The surface this binder covers is a mixed one: acidic side chains on a loop, greasy patches beside them, and an exposed strand edge where backbones can pair. It belongs to a DUF4314 domain-containing protein from Ruminococcus, and the binder is a nanobody, a single antibody domain. The structures and binding outcomes here all come from computation; nothing has been measured.

The target sequence: MRIPSRNEVESYRSRYPAGTRICCDCMSDDPRPVPPGTTGTVMGVDDMCSIMVSWDNGQGLSLVPGVDSFHVISQEESQSEAHDMGMQL

The starting nanobody: QVQLVESGGGSVQAGGSLRLSCAASGSISSFAVMAWFRQAPGKGREGVAVIASGTYYADAVKGRFTISQDNAKNTLYLQMNSLKPEDTAMYYCAAKKYFRSGKGLLDPSYYSYWGQGTQVTVSS

Backbone model:
Amino acid sequence: MRIPSRNEVESYRSRYPAGTRICCDCMSDDPRPVPPGTTGTVMGVDDMCSIMVSWDNGQGLSLVPGVDSFHVISQEESQSEAHDMGMQL
Amino acid sequence: QVQLVESGGGSVQAGGSLRLSCAASGSISSFAVMAWFRQAPGKGREGVAVIASGTYYADAVKGRFTISQDNAKNTLYLQMNSLKPEDTAMYYCAAKKYFRSGKGLLDPSYYSYWGQGTQVTVSS
Repeated sequence: MRIPSRNEVESYRSRYPAGTRICCDCMSDDPRPVPPGTTGTVMGVDDMCSIMVSWDNGQGLSLVPGVDSFHVISQEESQSEAHDMGMQL
Repeated sequence: QVQLVESGGGSVQAGGSLRLSCAASGSISSFAVMAWFRQAPGKGREGVAVIASGTYYADAVKGRFTISQDNAKNTLYLQMNSLKPEDTAMYYCAAKKYFRSGKGLLDPSYYSYWGQGTQVTVSS
């Protein structure tokens, strides 16, 4: 098993800071994967470079970069997910 | 398509030793986490030992069991010393390809790959 360098870990922490809104597109290598389309909030990046997520469906599985498919939710997507407030200010 | 096959089970008297082996069809170095589980009749599958960046053991086997792997022989081992009748169970090899946090490593629901098991019977 490869252990990431401190520089690799810090690089992921910079790209995925705590509070980042994220969407799972495809997760494998788990008997109960986070379903595609599930959104969540990044809690941090661990020393193995996995992205710790508090998923909106209640799961807590981390994402594995380079293996799982996921994307950071843009501010435009986040407003759309919150169901446009109907007030186009 | 990964296959795991356990061997080395058998019958032994209390106080004896056994070494279990788990052979993989692919390279075991490709797995981030490997583990041994056991299941006694009428009970749930429980974690015994885990090897990842370090080793972890269930309290019931600490000091008696040792998990190790030999990448050159492509084999995971469980050395079981000072065996007790309570250790009687079907023993399973398990693996996870990529490390994830969010589940415990002694939780069987963490693992994606399982062997068929090998029986260990310890008589008093």

Residues are counted straight along each chain, not by an antibody scheme. Nearly all the starting contacts come from the nanobody's long third loop, CDR3. Its Lys96 and Lys103 form salt bridges with the target's Asp30, and its Arg100 forms one with the target's Asp68. Tyr98 rests on the target's Val64 and Val67, Phe99 on Met48, and Ser101 pairs with Ser62, backbone to backbone. Each mutant below is made from the parent, meaning the best design so far, and compared with it.

Does mutating Ser101 to Asn and Lys103 to Arg do anything to binding at all? Yes, it is predicted to weaken it. Both residues sit in CDR3. Asn101 keeps the backbone pairing with the target's Ser62, adds a hydrogen bond to Asp46 and touches Met52. Arg103 keeps Lys103's salt bridge to Asp30 and its contact with Leu61, but its charge lies close to the target's like-charged Arg32. Elsewhere, the binder's Lys97 loses a backbone hydrogen bond to Asp29. These mixed changes don't clearly explain the drop. The parent stays as it was.

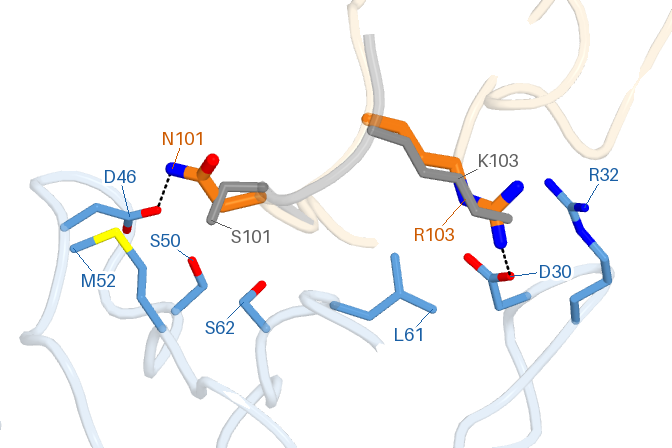
Ser101 to Asn and Lys103 to Arg, with the old side chains in gray, the new ones in orange and the target's Asp30, Arg32, Asp46, Ser50, Met52, Leu61 and Ser62 in blue. Here and below, any dashes link polar atoms that lie close in one sampled model; some don't hold up in repeat predictions, and the text doesn't count them.

Do Phe99 to Tyr, Lys103 to Arg and Ser109 to Leu, made together in CDR3, disrupt the binder's association with the target? No, the predicted association is about the same. Tyr99 stays against the target's Met48, as Phe99 did, and also reaches Ser50. Arg103 again holds Asp30 and Leu61 with Arg32 close by. Leu109 only grazes Pro31 and Arg32, where Ser109 grazed Pro31. The binder's Lys96 gains a salt bridge to Asp29, while Lys97 loses its backbone bond there. Perhaps these small gains and losses cancel. The parent is unchanged.

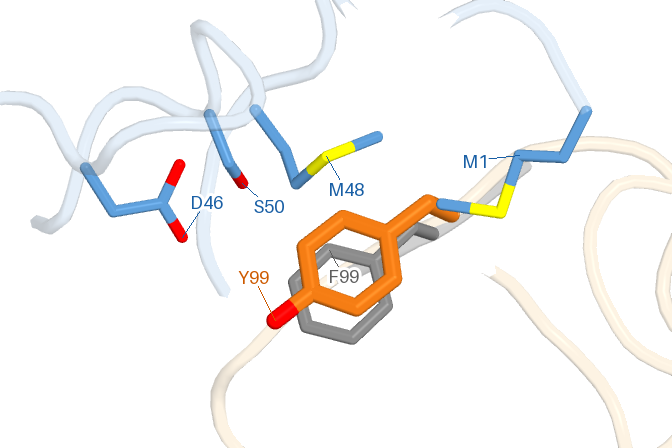
Phe99 to Tyr, shown with the target's Met1, Asp46, Met48 and Ser50.

I hope you don't mind my asking, but do Ser29 to Met, in CDR1, and Tyr110 to Ile, in CDR3, reduce how well the binder holds onto the target? Yes, the hold is predicted to be reduced. In the parent, both positions are on the fringe: Ser29 brushes the target's Met1, and Tyr110 lightly meets Asp30 and Pro31. The model finds no reliable placement for the mutant, so there are no new contacts to read. One possible reason is that Ile110 gives up tyrosine's polar hydroxyl beside an acidic residue, though Met29 could be responsible instead. Neither mutation is kept.

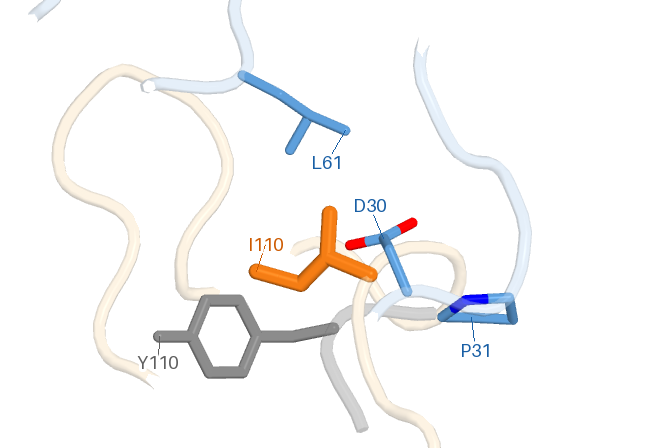
Tyr110 to Ile, near the target's Asp30, Pro31 and Leu61.

Might the Lys96 to Gly, Tyr98 to His variant be expected to bind the target more poorly? Yes, much poorer binding is expected. In the parent, the Lys96 side chain hydrogen-bonds to the backbone of the target's Asp29 and forms a salt bridge with Asp30. Tyr98 makes a backbone hydrogen bond to Asp29 and covers Val64 and Val67. The mutant has no trustworthy pose to compare. Glycine has no side chain, so the positive charge facing the acidic loop is gone, which probably hurts. The share owed to His98 can't be separated. The parent stands.

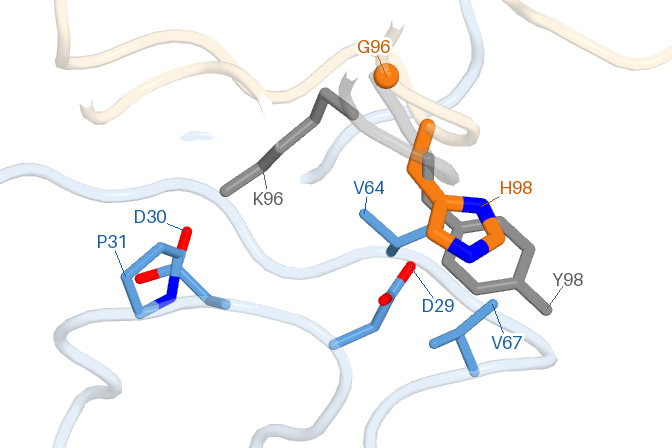
Tyr98 to His and Lys96 to Gly, with the target's Asp29, Asp30, Pro31, Val64 and Val67.

Tighter or looser binding after Phe99 to Tyr, Ser109 to Leu and Ser112 to Val, all in CDR3? Tighter, by prediction. Tyr99 again covers the target's Met48 and reaches Ser50. Leu109 now lies against Arg32 instead of grazing Pro31. Val112 swaps Ser112's hydrogen bond with Asp29 for contact with both Asp29 and Asp30. Lys96 gains a salt bridge to Asp29, and Lys97 again loses its backbone bond. Larger side chains at 109 and 112 may simply cover more of the target. But the first two mutations were neutral alongside Arg103, so no single change can claim the gain. All three carry forward into a new parent.

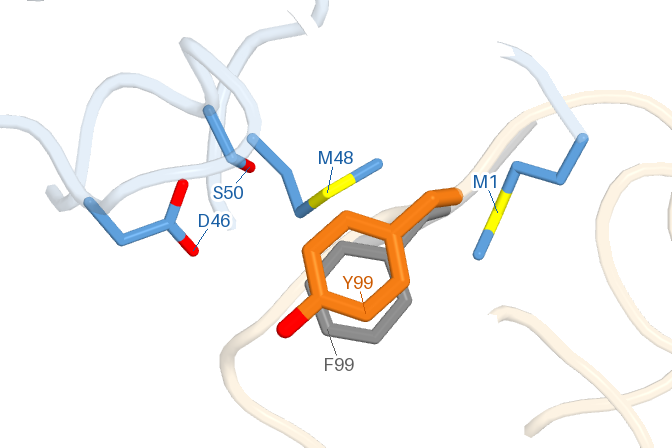
Phe99 to Tyr, beside the target's Met1, Asp46, Met48 and Ser50.

Do Tyr98 to Lys, Arg100 to Thr and Val112 to Asn weaken the interaction between the binder and the target? Yes, they are predicted to weaken it severely. In the parent, Tyr98 lies on the target's Asp29 and Val67, and Val112 on Asp29 and Asp30. Arg100 does the most: it touches Met27, Leu61, Ser62 and Val64, its side chain hydrogen-bonds to the backbones of Asp29 and Ser62, and it forms a salt bridge with Asp68. The mutant's own contacts can't be modelled with confidence. Threonine is short and uncharged, so it can't replace that salt bridge, a likely part of the loss. None of the three is carried forward.

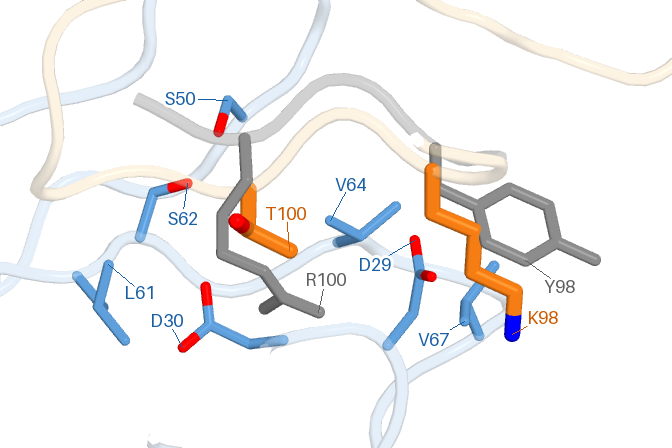
Arg100 to Thr and Tyr98 to Lys, laid onto the earlier design's pose, with the target's Asp29, Asp30, Ser50, Leu61, Ser62, Val64 and Val67.

Does changing Ser53 to Leu, in CDR2, and Lys96 to Phe, in CDR3, do anything to binding at all? Yes, the modelled binding becomes far weaker. Leu53 actually gains contact with the target's Met1 and Met48, where Ser53 only skimmed Met1 and Ile3. Phe96 still rests on Asp29, but Lys96's hydrogen bond and its salt bridges to Asp29 and Asp30 are gone. The binder's Arg100 picks up a salt bridge to Asp30, while Tyr98 loses its backbone bond to Asp29. Phenylalanine has no charge to answer the acidic pair, which may outweigh the new greasy contact. The parent remains.

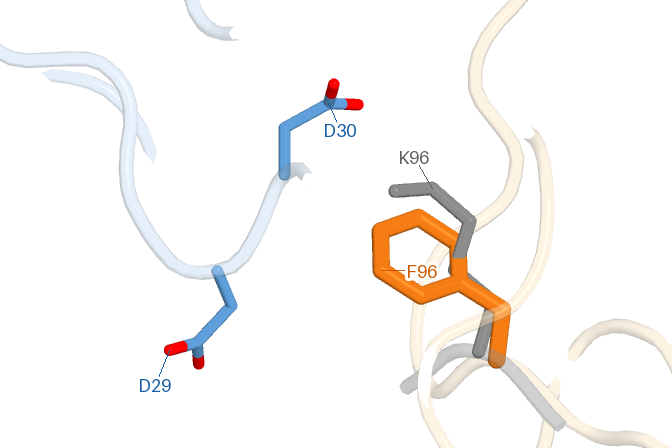
Lys96 to Phe, facing the target's Asp29 and Asp30.

Do Val33 to Ala, in CDR1, and Ser101 to Asn, in CDR3, disrupt the binder's association with the target? No, association is predicted to be promoted. Residue 33 has no steady contact with the target before or after. Asn101 keeps the backbone pairing with Ser62, hydrogen-bonds to Asp46 and rests on Met52. The binder's Tyr99 also gains a hydrogen bond to Asp46, while Ala32 loses its contact with Met1. A polar asparagine plausibly suits the spot beside acidic Asp46. Still, the same mutation appeared in a weaker mutant earlier, so its value may depend on its surroundings. Both mutations join the parent.

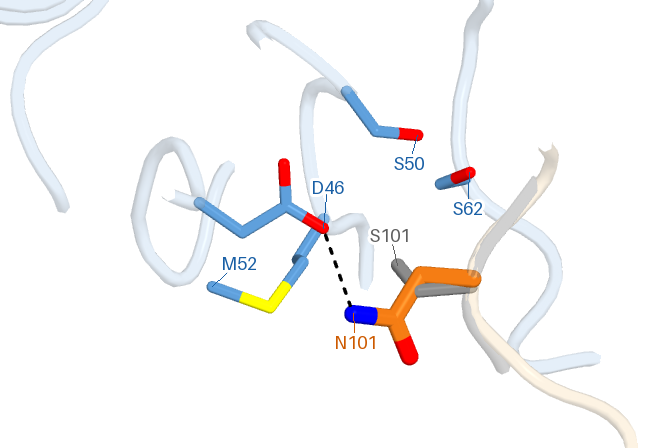
Ser101 to Asn, near the target's Asp46, Ser50, Met52 and Ser62.

I hope you don't mind another question, but do Leu109 to Val and Val112 to Ala, both in CDR3, reduce how well the binder holds on? Yes, the predicted hold is greatly reduced. Leu109 lay against the target's Arg32; Val109 merely skims Asp30 and Pro31. Ala112 still meets Asp29 and Asp30, as Val112 did. Lys96 loses its salt bridge to Asp29, and Arg100 its hydrogen bond to that residue's backbone, though Lys97 regains its own backbone bond there. Smaller side chains probably cover less, but so large a drop isn't fully explained by these contacts. The parent is kept.

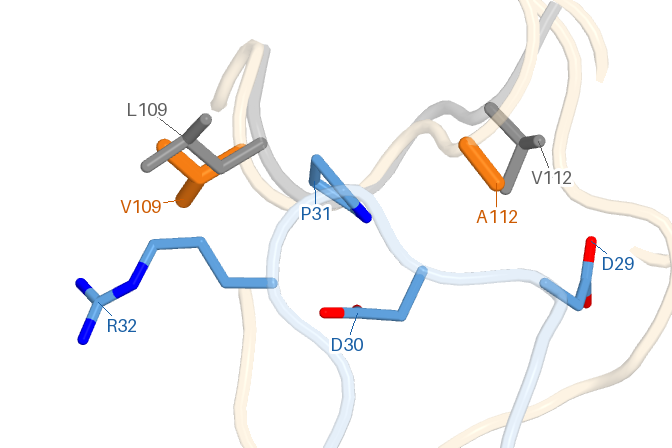
Val112 to Ala and Leu109 to Val, with the target's Asp29, Asp30, Pro31 and Arg32.

Might the Tyr98 to Ile, Gly102 to Tyr variant be expected to bind the target more poorly? Yes, far poorer binding is expected. Tyr98 gives the parent a backbone bond to the target's Asp29 and a ring against Asp29 and Val67. Gly102, also in CDR3, just skirts Gly60. The mutant's pose is too uncertain to interpret. Isoleucine is greasy but not aromatic, so losing the ring may matter; the bulky new Tyr102 is an equally open suspect. Neither change is adopted.

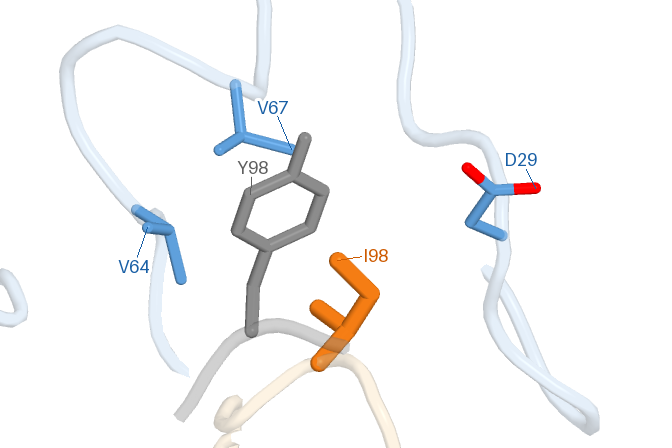
Tyr98 to Ile, near the target's Asp29, Val64 and Val67.

Tighter or looser binding after Lys96 to Met and Asn101 to Arg in CDR3? Much looser, the model predicts. The parent's Lys96 bridges to the target's Asp29 and Asp30, and its Asn101 bonds to Asp46 while pairing with Ser62. No dependable arrangement emerges for the replacements. Methionine is long like lysine but carries no charge, so the salt bridges can't form, a probable cost. What Arg101 contributes is unknown. The parent holds its place.

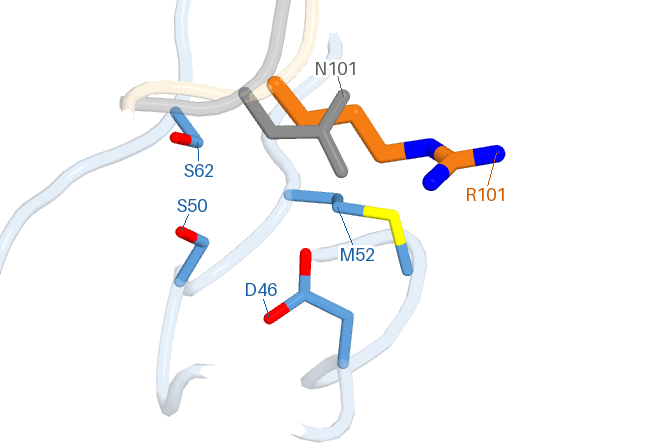
Asn101 to Arg, with the target's Asp46, Ser50, Met52 and Ser62.

Do Ser29 to Pro, in CDR1, and Lys103 to Arg, in CDR3, weaken the interaction between the binder and the target? No, the interaction is predicted to tighten. Pro29 gives up Ser29's faint touch on Met1. Arg103 keeps the salt bridge to Asp30 and the contact with Leu61, and its side chain now hydrogen-bonds to the backbone of the target's Arg32, despite the like charges nearby. Leu109 adds contact with Pro31, while Lys96 keeps its salt bridge to Asp29 but loses the one to Asp30. The added hydrogen bond may help, though Pro29 could share the credit. Both mutations enter the new parent.

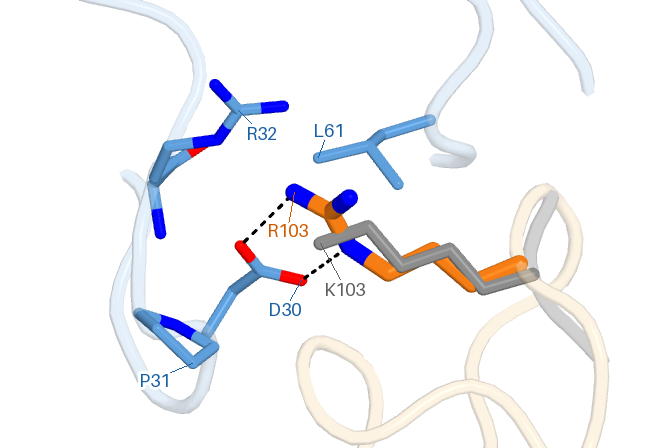
Lys103 to Arg, beside the target's Asp30, Pro31, Arg32 and Leu61.

Does changing Tyr99 to Ser and Leu109 to Ile, both in CDR3, do anything to binding at all? Yes, it is predicted to weaken it drastically. The parent's Tyr99 hydrogen-bonds to the target's Asp46 and covers Met48 and Ser50, while Leu109 leans on Pro31 and Arg32. The mutant's contacts can't be placed reliably. Serine keeps a hydroxyl but loses the ring, and is probably too small to cover Met48. Ile109 may add to the harm. The parent is untouched.

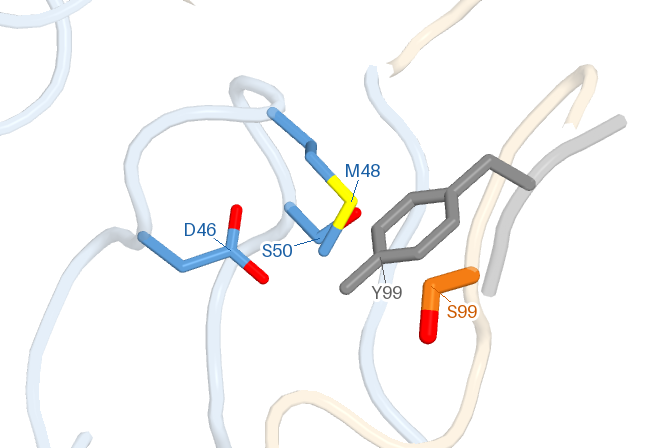
Tyr99 to Ser, near the target's Asp46, Met48 and Ser50.

Do Ala52 to Leu, in CDR2, and Arg100 to Phe, in CDR3, disrupt the association with the target? Yes, association is predicted to be badly disrupted. Ala52 has no steady contact with the target, whereas Arg100 forms the salt bridge to Asp68, hydrogen-bonds to the backbones of Ser28 and Ser62, and covers Met27 and Val64. The model offers no firm pose for the mutant. Phenylalanine has bulk but no charge for Asp68, which may be why it fails to substitute. Both mutations are dropped.

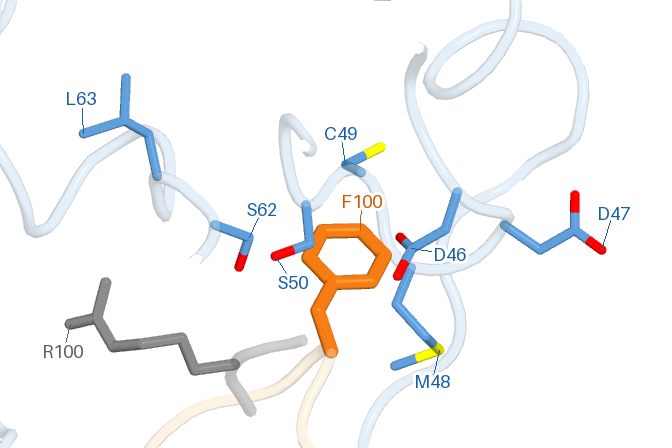
Arg100 to Phe, laid onto the earlier design's pose, with the target's Asp46, Asp47, Met48, Cys49, Ser50, Ser62 and Leu63.

Forgive one more question, but do Ser53 to Lys, in CDR2, and Tyr98 to Arg, in CDR3, reduce how well the binder holds onto the target? Yes, the predicted hold is far poorer. Yet Lys53 gains contact with the target's Ile3, and Arg98 keeps Tyr98's backbone bond to Asp29 and its contact with Val67 while adding salt bridges to Asp29 and Asp68. The only contact lost is Leu109's with Pro31. The listed contacts don't explain the result, a reminder that extra salt bridges don't guarantee a better design. The parent stays.

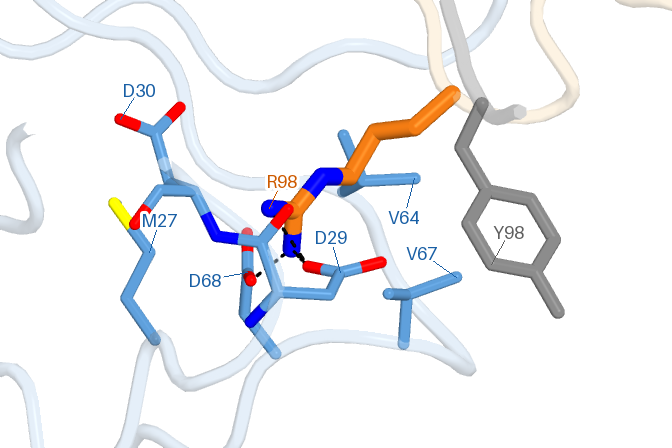
Tyr98 to Arg, with the target's Met27, Asp29, Asp30, Val64, Val67 and Asp68.

Might the Arg100 to Ser, Leu109 to Arg variant be expected to bind the target more poorly? Yes, much more poorly. The parent's Arg100 holds the target's Asp68 and the backbones of Ser28 and Ser62; its Leu109 rests on Pro31 and Arg32. Once again the mutant has no pose worth reading. Serine is too short and has no charge to replace the salt bridge, a likely cost, though Arg109 may contribute as well. The parent survives.

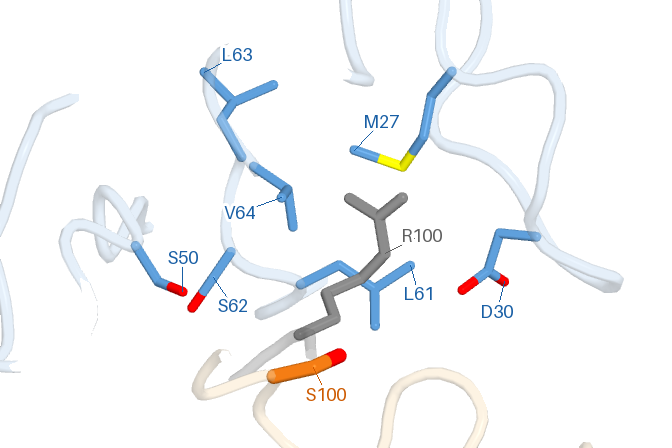
Arg100 to Ser, near the target's Met27, Asp30, Ser50, Leu61, Ser62, Leu63 and Val64.

That parent is the best design overall, predicted to bind far better than the starting nanobody. It carries Ser29 to Pro, Val33 to Ala, Phe99 to Tyr, Ser101 to Asn, Lys103 to Arg, Ser109 to Leu and Ser112 to Val.

The final nanobody: QVQLVESGGGSVQAGGSLRLSCAASGSIPSFAAMAWFRQAPGKGREGVAVIASGTYYADAVKGRFTISQDNAKNTLYLQMNSLKPEDTAMYYCAAKKYYRNGRGLLDPLYYVYWGQGTQVTVSS

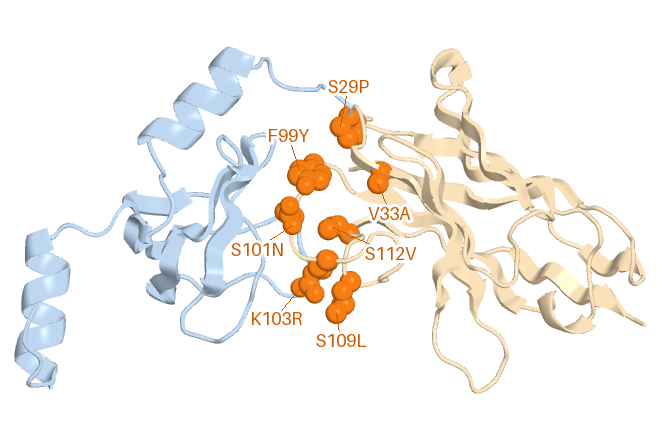
The whole final complex, with the target in pale blue, the binder in pale orange and the side chains that differ from the start as orange spheres.

So what does this target want from a binder? The predictions favor a CDR3 that answers its acidic residues with positive charge and covers its greasy patches with fitting side chains. At 96 they favor lysine, facing Asp29 and Asp30; every mutant with glycine, phenylalanine or methionine there fares far worse. At 100 they favor arginine, which reaches Asp68 and nearby backbones; threonine, phenylalanine and serine all appear in much weaker mutants. At 98, tyrosine is the safe choice, since histidine, lysine, isoleucine and arginine all coincide with large losses.

Around these, tyrosine at 99 suits Met48, Ser50 and Asp46, and serine there looks too small. Leucine at 109 and valine at 112 belong to the best design, and mutants that change them do badly. Asparagine at 101 and arginine at 103 are more conditional: together they accompany a loss, yet each later joins a gain. Every mutant here combines mutations, so these are leanings, not isolated effects. What the predictions advise avoiding is clearer: removing the positive charge at 96 or 100, replacing Tyr98, or trusting a new contact to make up for either.